FliS, a flagellar export chaperone, offers a long helical surface where greasy side chains lie among charged ones. A binder has to cover the hydrophobic stretch while leaving those charges with water or a suitable partner.

Target sequence: MNLRANTYQKAQKELSLSEANPHQVIQILMREFLTQVYQAKAFINRKEIEAKNNSIKKAISIIGGLKGGLNFEQGGGIADNLNNLYDYMVVRLSEANMQNSVEILDEVNELFSPIKEAWDGISEEDKKKGFVLIDKSGA

Starting minibinder, 83 residues: MFEKIIKEIEKIADKMSPKAKLVIDFLLSVLRLLELIYESSDDDEEREELEKAMKKLLKIIFKFMEKNGGDKKEIKKLKKMLK

A model of the two together, with the target as the first chain:
């Protein structure tokens, strides 16, 4: 398995080692997740099974990195709701891998895209303020 | 600010598939976070930007509900409440 490295920490190194910005790391991981799902669909259509397996494994590893990023900044309902969704996606990715199912990958893409769109639509200033407010509310 | 619309979204989501509800619950959590930031702010320009961001998020939710089996008549009513 090529992806035993911590995907969150790898993305963090690509940005800037002197200033770890969790919001930028999350944005990179969300972009890469959709890329790996897209590639897995293409590999299924071309019957490139080993490449498909690697892309899906990378996508699952990216979900692990996204969950790790949440643990640095959150308590409360937002983290729980997102973790529940991520757990569902890992199960579906595993099933798509076993079944070589483009339809299941389309489902995953459909569920993840609004999450990324919502995240991208919030300024980095507001993301920072929101995390401070969550901490103070005890959520 | 959007509490009535949020309540109606929750009612629609309760009748949708469990996977769709997971997405909607997360998106509503983000919306509530934006409302907290809005209520804590006394900068008019920031409040205006947050209102636009919250309306954008509601449109993302409406689009997702329409594509994923939400009741189209109820969603149409929600769109009118926003405007």
């Amino acid at each position: 398995m090529n992806l035993r490295a911590n995907t969150y920490q790898k993305a963090q190194k690509e940005l800037s080692l002197s200033e770890a910005n969790p919001h930028q790391v999350i944005q990179i991981l969300m972009r890469e997740f959709l890329t790996q799902v897209y590639q897995a669909k293409a590999f299924i259509n071309r019957k490139e099974i080993e490449a498909k397996n690697n892309s899906i494994k990378k996508a699952i590893s990216i979900i692990g990195g996204l969950k790790g990023g949440l643990n640095f900044e959150q308590g409360g309902g937002i983290a729980d709701n997102l973790n529940n969704l991520y757990d569902y996606m890992v199960v579906r990715l595993s099933e798509a891998n076993m079944q070589n199912s483009v339809e299941i990958l389309d489902e995953v893409n459909e569920l993840f895209s609004p999450i990324k769109e919502a995240w991208d639509g919030i300024s980095e200033e507001d993301k920072k303020k929101g995390f401070v407010l969550i901490d103070k509310s005890g959520a | 600010m959007f509490e009535k619309i949020i309540k109606e979204i929750e009612k629609i989501a309760d009748k949708m598939s469990p996977k769709a509800k997971l997405v909607i619950d997360f998106l509503l959590s983000v919306l509530r976070l934006l409302e907290l930031i809005y209520e804590s702010s006394d900068d008019d320009e920031e409040r205006e930007e947050l209102e636009k961001a919250m309306k954008k998020l509601l449109k993302i939710i409406f689009k997702f509900m329409e594509k994923n089996g939400g009741d189209k008549k109820e969603i149409k009513k929600l769109k009118k409440m926003l405007k």

All structures and binding effects described here are computed, not measured in a laboratory.

The binder's second helix runs along the site, setting Phe26 against the target's Ile78, Leu82 and Ile115, and its third helix lies alongside. Each candidate is compared with its parent, the best design so far.

## Candidate 1

Changing binder Asp25 to Gly and Glu46 to Asp makes predicted binding much weaker. In the parent, Asp25 makes a backbone hydrogen bond to target Asn81, and Glu46 pairs with target Lys129. The candidate cannot be placed reliably, but glycine may loosen the helix, and the shorter aspartate may reach its partner poorly.

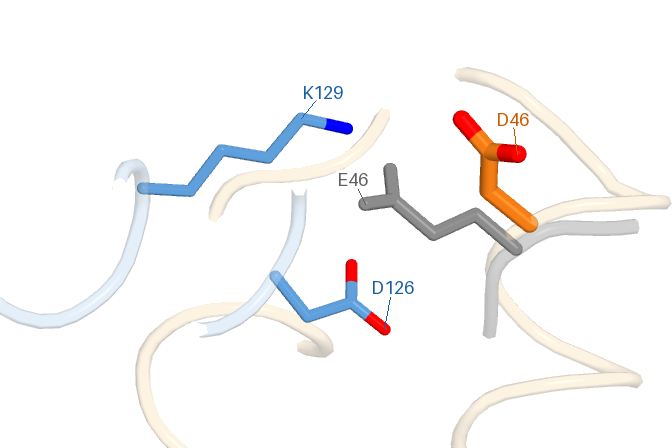
Glu46 to Asp beside target Asp126 and Lys129, with the old side chain gray, the new one orange and target residues blue. Only one of the repeated predictions is pictured each time, with dashes for its possible hydrogen bonds; the text goes by what most predictions agree on, which may be fewer bonds.

## Candidate 2

Lys56 to Arg and Lys63 to Arg are together expected to help. Neither lysine holds a steady contact, whereas Arg56 hydrogen-bonds to the backbone of target Gly121 and Arg63 forms a salt bridge with target Glu117. Arginine's longer reach and broad charged tip probably allow this. Both are carried forward.

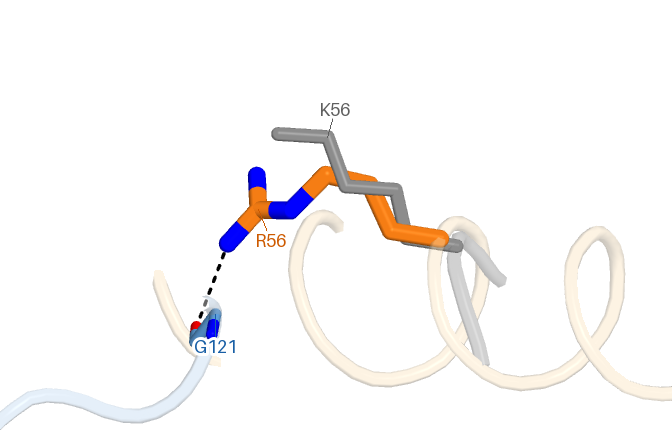
Lys56 to Arg near target Gly121.

## Candidate 3

With Leu33 to Ser, Leu36 to Met and Ile37 to Leu, predicted affinity is far lower. The original trio lies along the target helix spanning Asp126 to Ile134. No dependable complex emerges, though small, polar serine plausibly leaves target Gly130 and Ile134 uncovered. The parent stays.

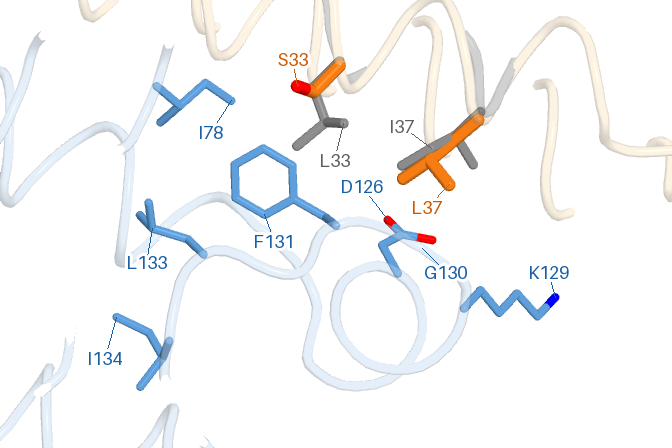
Ile37 to Leu and Leu33 to Ser by target Asp126, Gly130 and Ile134.

## Candidate 4

Leu34 to Tyr with Ile37 to Glu is predicted to diminish binding. Tyr34 keeps leucine's contact with target Ile122. Glu37, however, gives up isoleucine's fit against target Asp126, Lys129, Gly130 and Leu133 and brings negative charge near that aspartate, a likely cost. The pair is dropped.

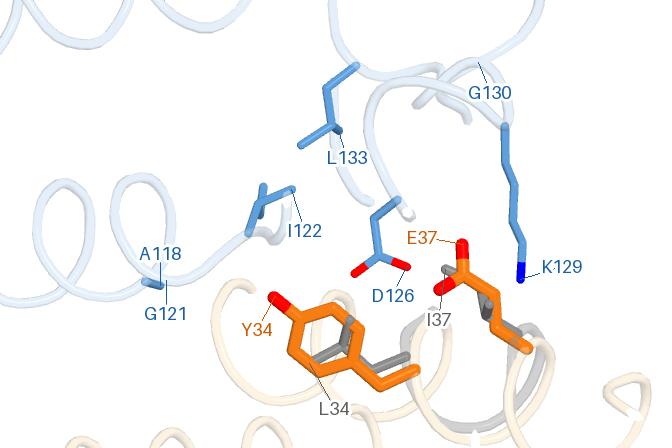
Ile37 to Glu and Leu34 to Tyr near target Ile122 and Asp126.

## Candidate 5

Leu34 to Arg, Leu36 to Met and Ile37 to Val are expected to hurt greatly. Arg34 trades contact with target Ile122 for bonds to the target's Gly121 backbone and Asp126. Met36 finds no steady partner, and Val37 reaches only target Lys129. The new polar links apparently cannot repay the lost packing, and the parent stands.

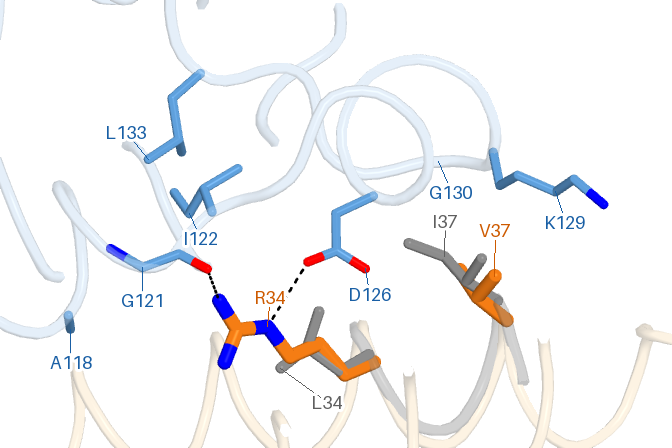
Ile37 to Val and Leu34 to Arg near target Gly121, Asp126 and Lys129.

## Candidate 6

Leu33 to Phe plus Lys76 to Ala is predicted to boost binding. The ring keeps leucine's contacts with target Gly130 and Ile134 and adds Ile122, Lys127 and Phe131. Glycine, lacking a side chain, leaves room for a broad aromatic face. Binder position 76 has no steady contact either way, so Phe33 is the likelier contributor, though it is not tested alone. Both are kept.

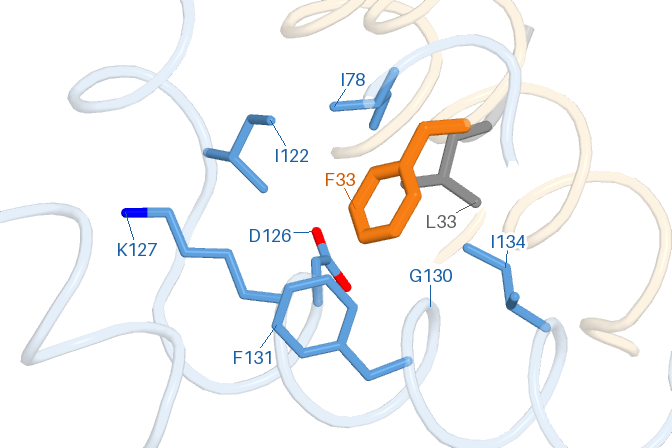
Leu33 to Phe among target Ile122, Gly130, Phe131 and Ile134.

## Candidate 7

On this new parent, Leu34 to Tyr and Ile37 to Glu give weaker predicted binding. Tyr34 shifts from target Ile122 to Asp126, and Glu37 swaps its packing for a salt bridge with target Lys129. Binder Phe33 also loses target Ile122 and Lys127. Even a favorable charge pair seems insufficient compensation, and neither substitution is adopted.

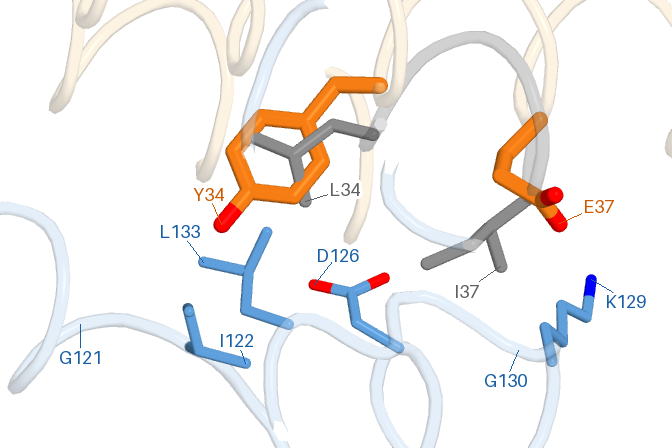
Ile37 to Glu and Leu34 to Tyr beside target Ile122, Asp126 and Lys129.

## Candidate 8

Combining Leu34 to Tyr, Asn68 to Met and Met81 to Ile gives higher predicted affinity. Tyr34 both rests against target Ile122 and hydrogen-bonds to the Gly121 backbone, which leucine's side chain cannot do. Met68 grazes target Glu110 and Leu111, while binder Ile81 makes no steady contact. All three enter the parent. Their shares are unresolved, but the result points to Glu37 as the liability in the earlier tyrosine pairings.

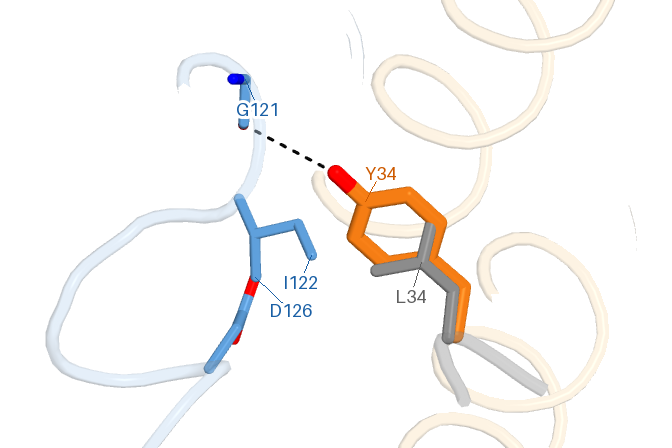
Leu34 to Tyr with target Gly121, Ile122 and Asp126.

## Candidate 9

Leu22 to Met with Ile37 to Glu is predicted to be harmful. Met22 keeps target Leu85 but exchanges Tyr88 for Asn84. Glu37 only brushes target Lys129, while binder Phe33 loses some contacts and Tyr34 its hydrogen bond, suggesting that Ile37 helps seat its neighbors. The parent is retained.

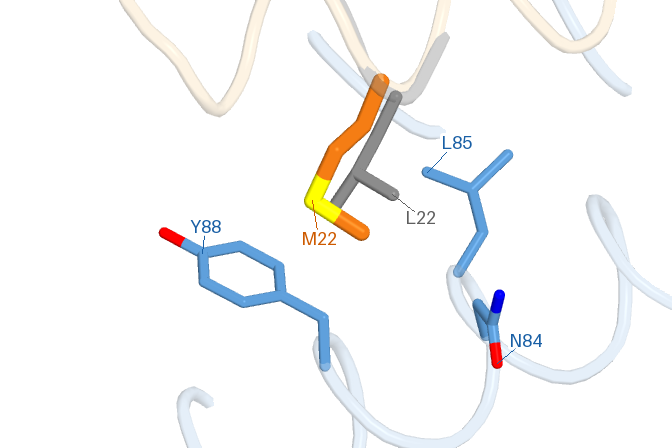
Leu22 to Met by target Asn84, Leu85 and Tyr88.

## Candidate 10

After Val23 to Phe, Asp25 to His and Ser29 to Tyr, predicted binding is far weaker. In the parent, which stays, Val23 meets target Leu111 and Pro114, Asp25 bonds to target Asn81, and Ser29 touches target Ile78. Three rings may crowd this close approach, but there is no trustworthy pose to confirm it.

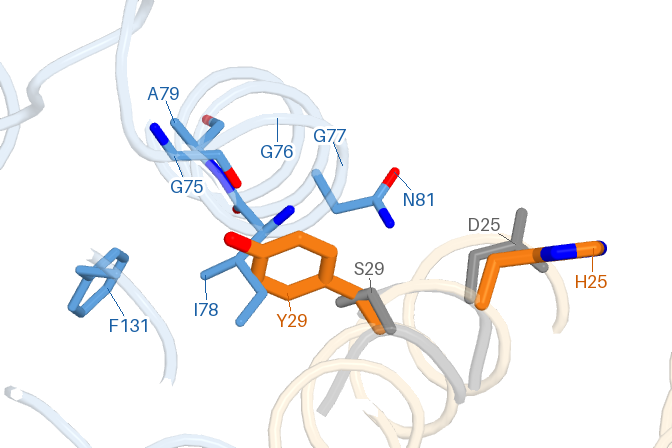
Ser29 to Tyr and Asp25 to His, laid onto the parent's pose near target Ile78 and Asn81.

## Candidate 11

Leu36 to Val and Ile37 to Glu are expected to hurt. The shorter Val36 loses target Leu133 and Ile134, and Glu37 scarcely reaches target Lys129. Both seem to strip hydrophobic cover from the same target helix, and both are discarded.

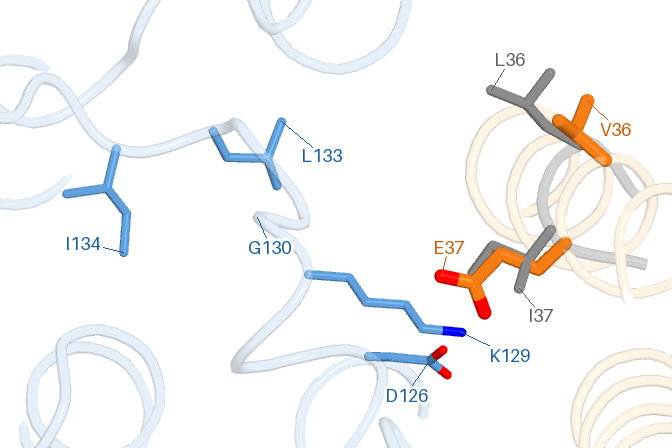
Ile37 to Glu and Leu36 to Val facing target Lys129, Leu133 and Ile134.

## Candidate 12

Val30 to Leu with Glu49 to Asp leaves predicted affinity about the same. Leu30 keeps target Ile122 and adds Ile78, Ala118 and Trp119, while binder position 49 stays off the interface. The contacts do not explain why this brings no gain. The parent is unchanged.

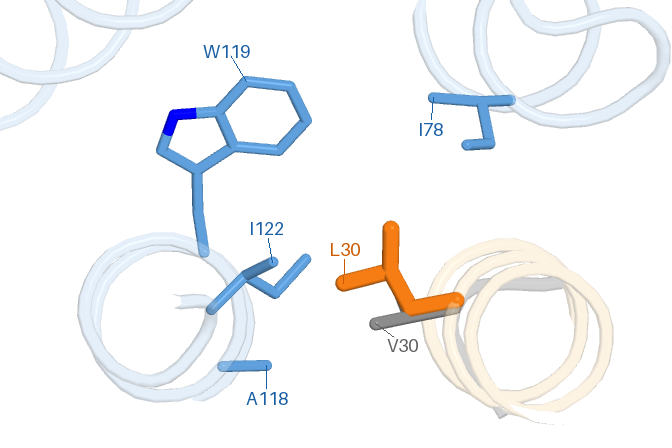
Val30 to Leu among target Ile78, Ala118, Trp119 and Ile122.

## Candidate 13

Ala20 to Phe and Glu49 to Asp are predicted to be harmless, without benefit. Phe20 gains target Leu111 as binder Lys19 loses it, so one contact may simply replace another. Asp49 has no steady partner. Neither is kept.

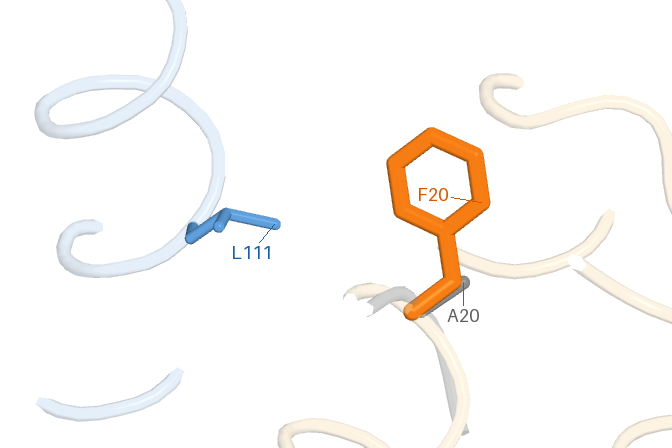
Ala20 to Phe next to target Leu111.

## Candidate 14

Lys19 to Asn, Phe26 to Leu and Ile37 to Leu are predicted to diminish binding sharply. Asn19 hydrogen-bonds to target Tyr88 but forfeits the salt bridge with Glu107. Leu26 no longer reaches target Ile115, and Leu37 exchanges target Gly130 for Leu133. Lost charge pairing and a shallower fit may both matter. The parent stays.

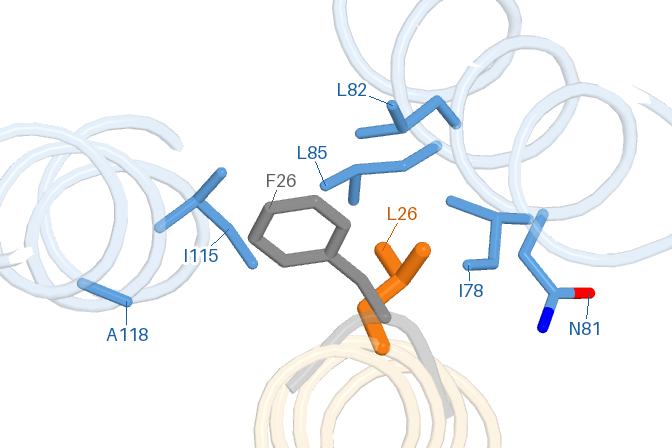
Phe26 to Leu among target Leu82, Leu85 and Ile115.

## Candidate 15

With Ala20 to Phe and Leu22 to Met, predicted binding is essentially unchanged. Phe20 picks up target Leu111, and Met22 moves from target Tyr88 to Asn84 while holding Leu85. Both positions appear to tolerate other nonpolar side chains, but the pair is not carried forward.

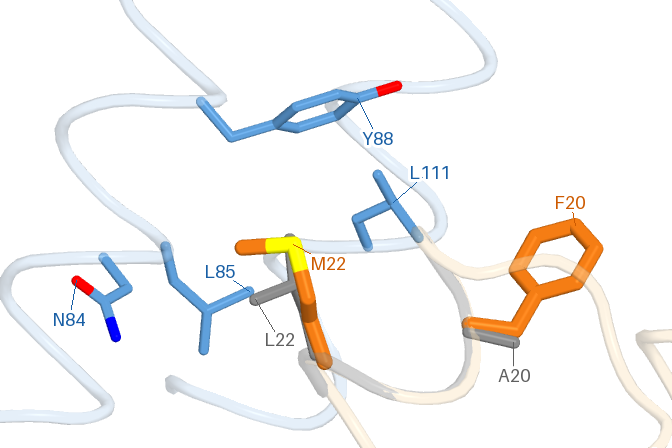
Leu22 to Met and Ala20 to Phe near target Leu85, Tyr88 and Leu111.

## Candidate 16

Lys19 to Leu, Ser29 to Ala and Arg56 to Lys make predicted affinity much lower. Leu19 retains target Tyr88 but loses Leu111 and the Glu107 salt bridge. Ala29 still touches target Ile78, and Lys56 sheds only a faint contact with target Gly121. Losing Lys19 is the most plausible cause, though not an isolated one. All three are dropped.

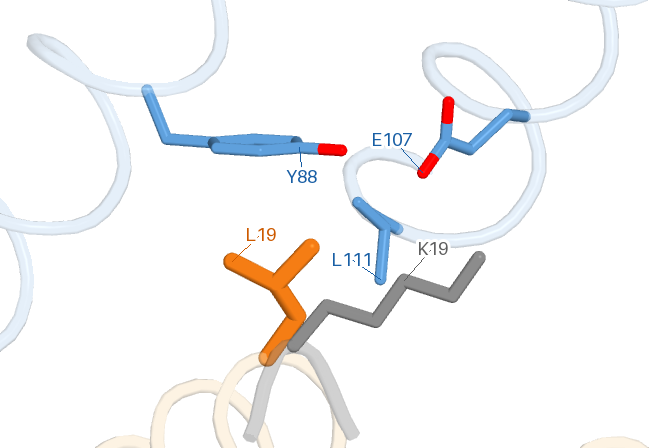
Lys19 to Leu beside target Tyr88, Glu107 and Leu111.

## The design and its lessons

Candidate 8 is the best overall, with far stronger predicted binding than the start. It carries Phe33, Tyr34, Arg56, Arg63, Met68, Ala76 and Ile81.

Final sequence: MFEKIIKEIEKIADKMSPKAKLVIDFLLSVLRFYELIYESSDDDEEREELEKAMKRLLKIIFRFMEKMGGDKKEIAKLKKILK

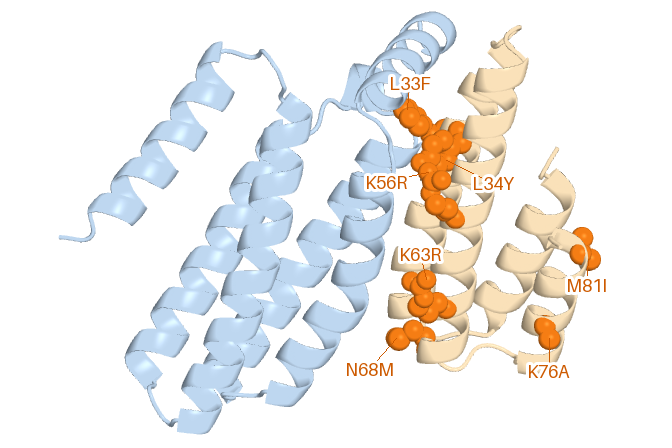
The whole final complex, with the target pale blue, the binder pale orange and side chains that differ from the start as orange spheres.

The predictions favor a hydrophobic face along the binder's second helix, although grouped substitutions make each position's role an inference. Aromatic rings suit position 26, against target Leu82, Leu85 and Ile115, and position 33, over target Gly130 and Phe131. Tyrosine at 34 can combine packing with a hydrogen bond, while Leu36 and Ile37 cover the target from Asp126 to Ile134. Beside this face, long positive side chains are favored, with binder Lys19 meeting target Glu107 and binder Arg63 meeting target Glu117.

The modelled results argue against replacing Lys19 or Ile37, putting glycine at 25, adding rings together at 23, 25 and 29, or trading hydrophobic packing for charge at 34 and 37. Extra bulk at binder positions 20 and 30 appears tolerated, but its added contacts bring no predicted gain.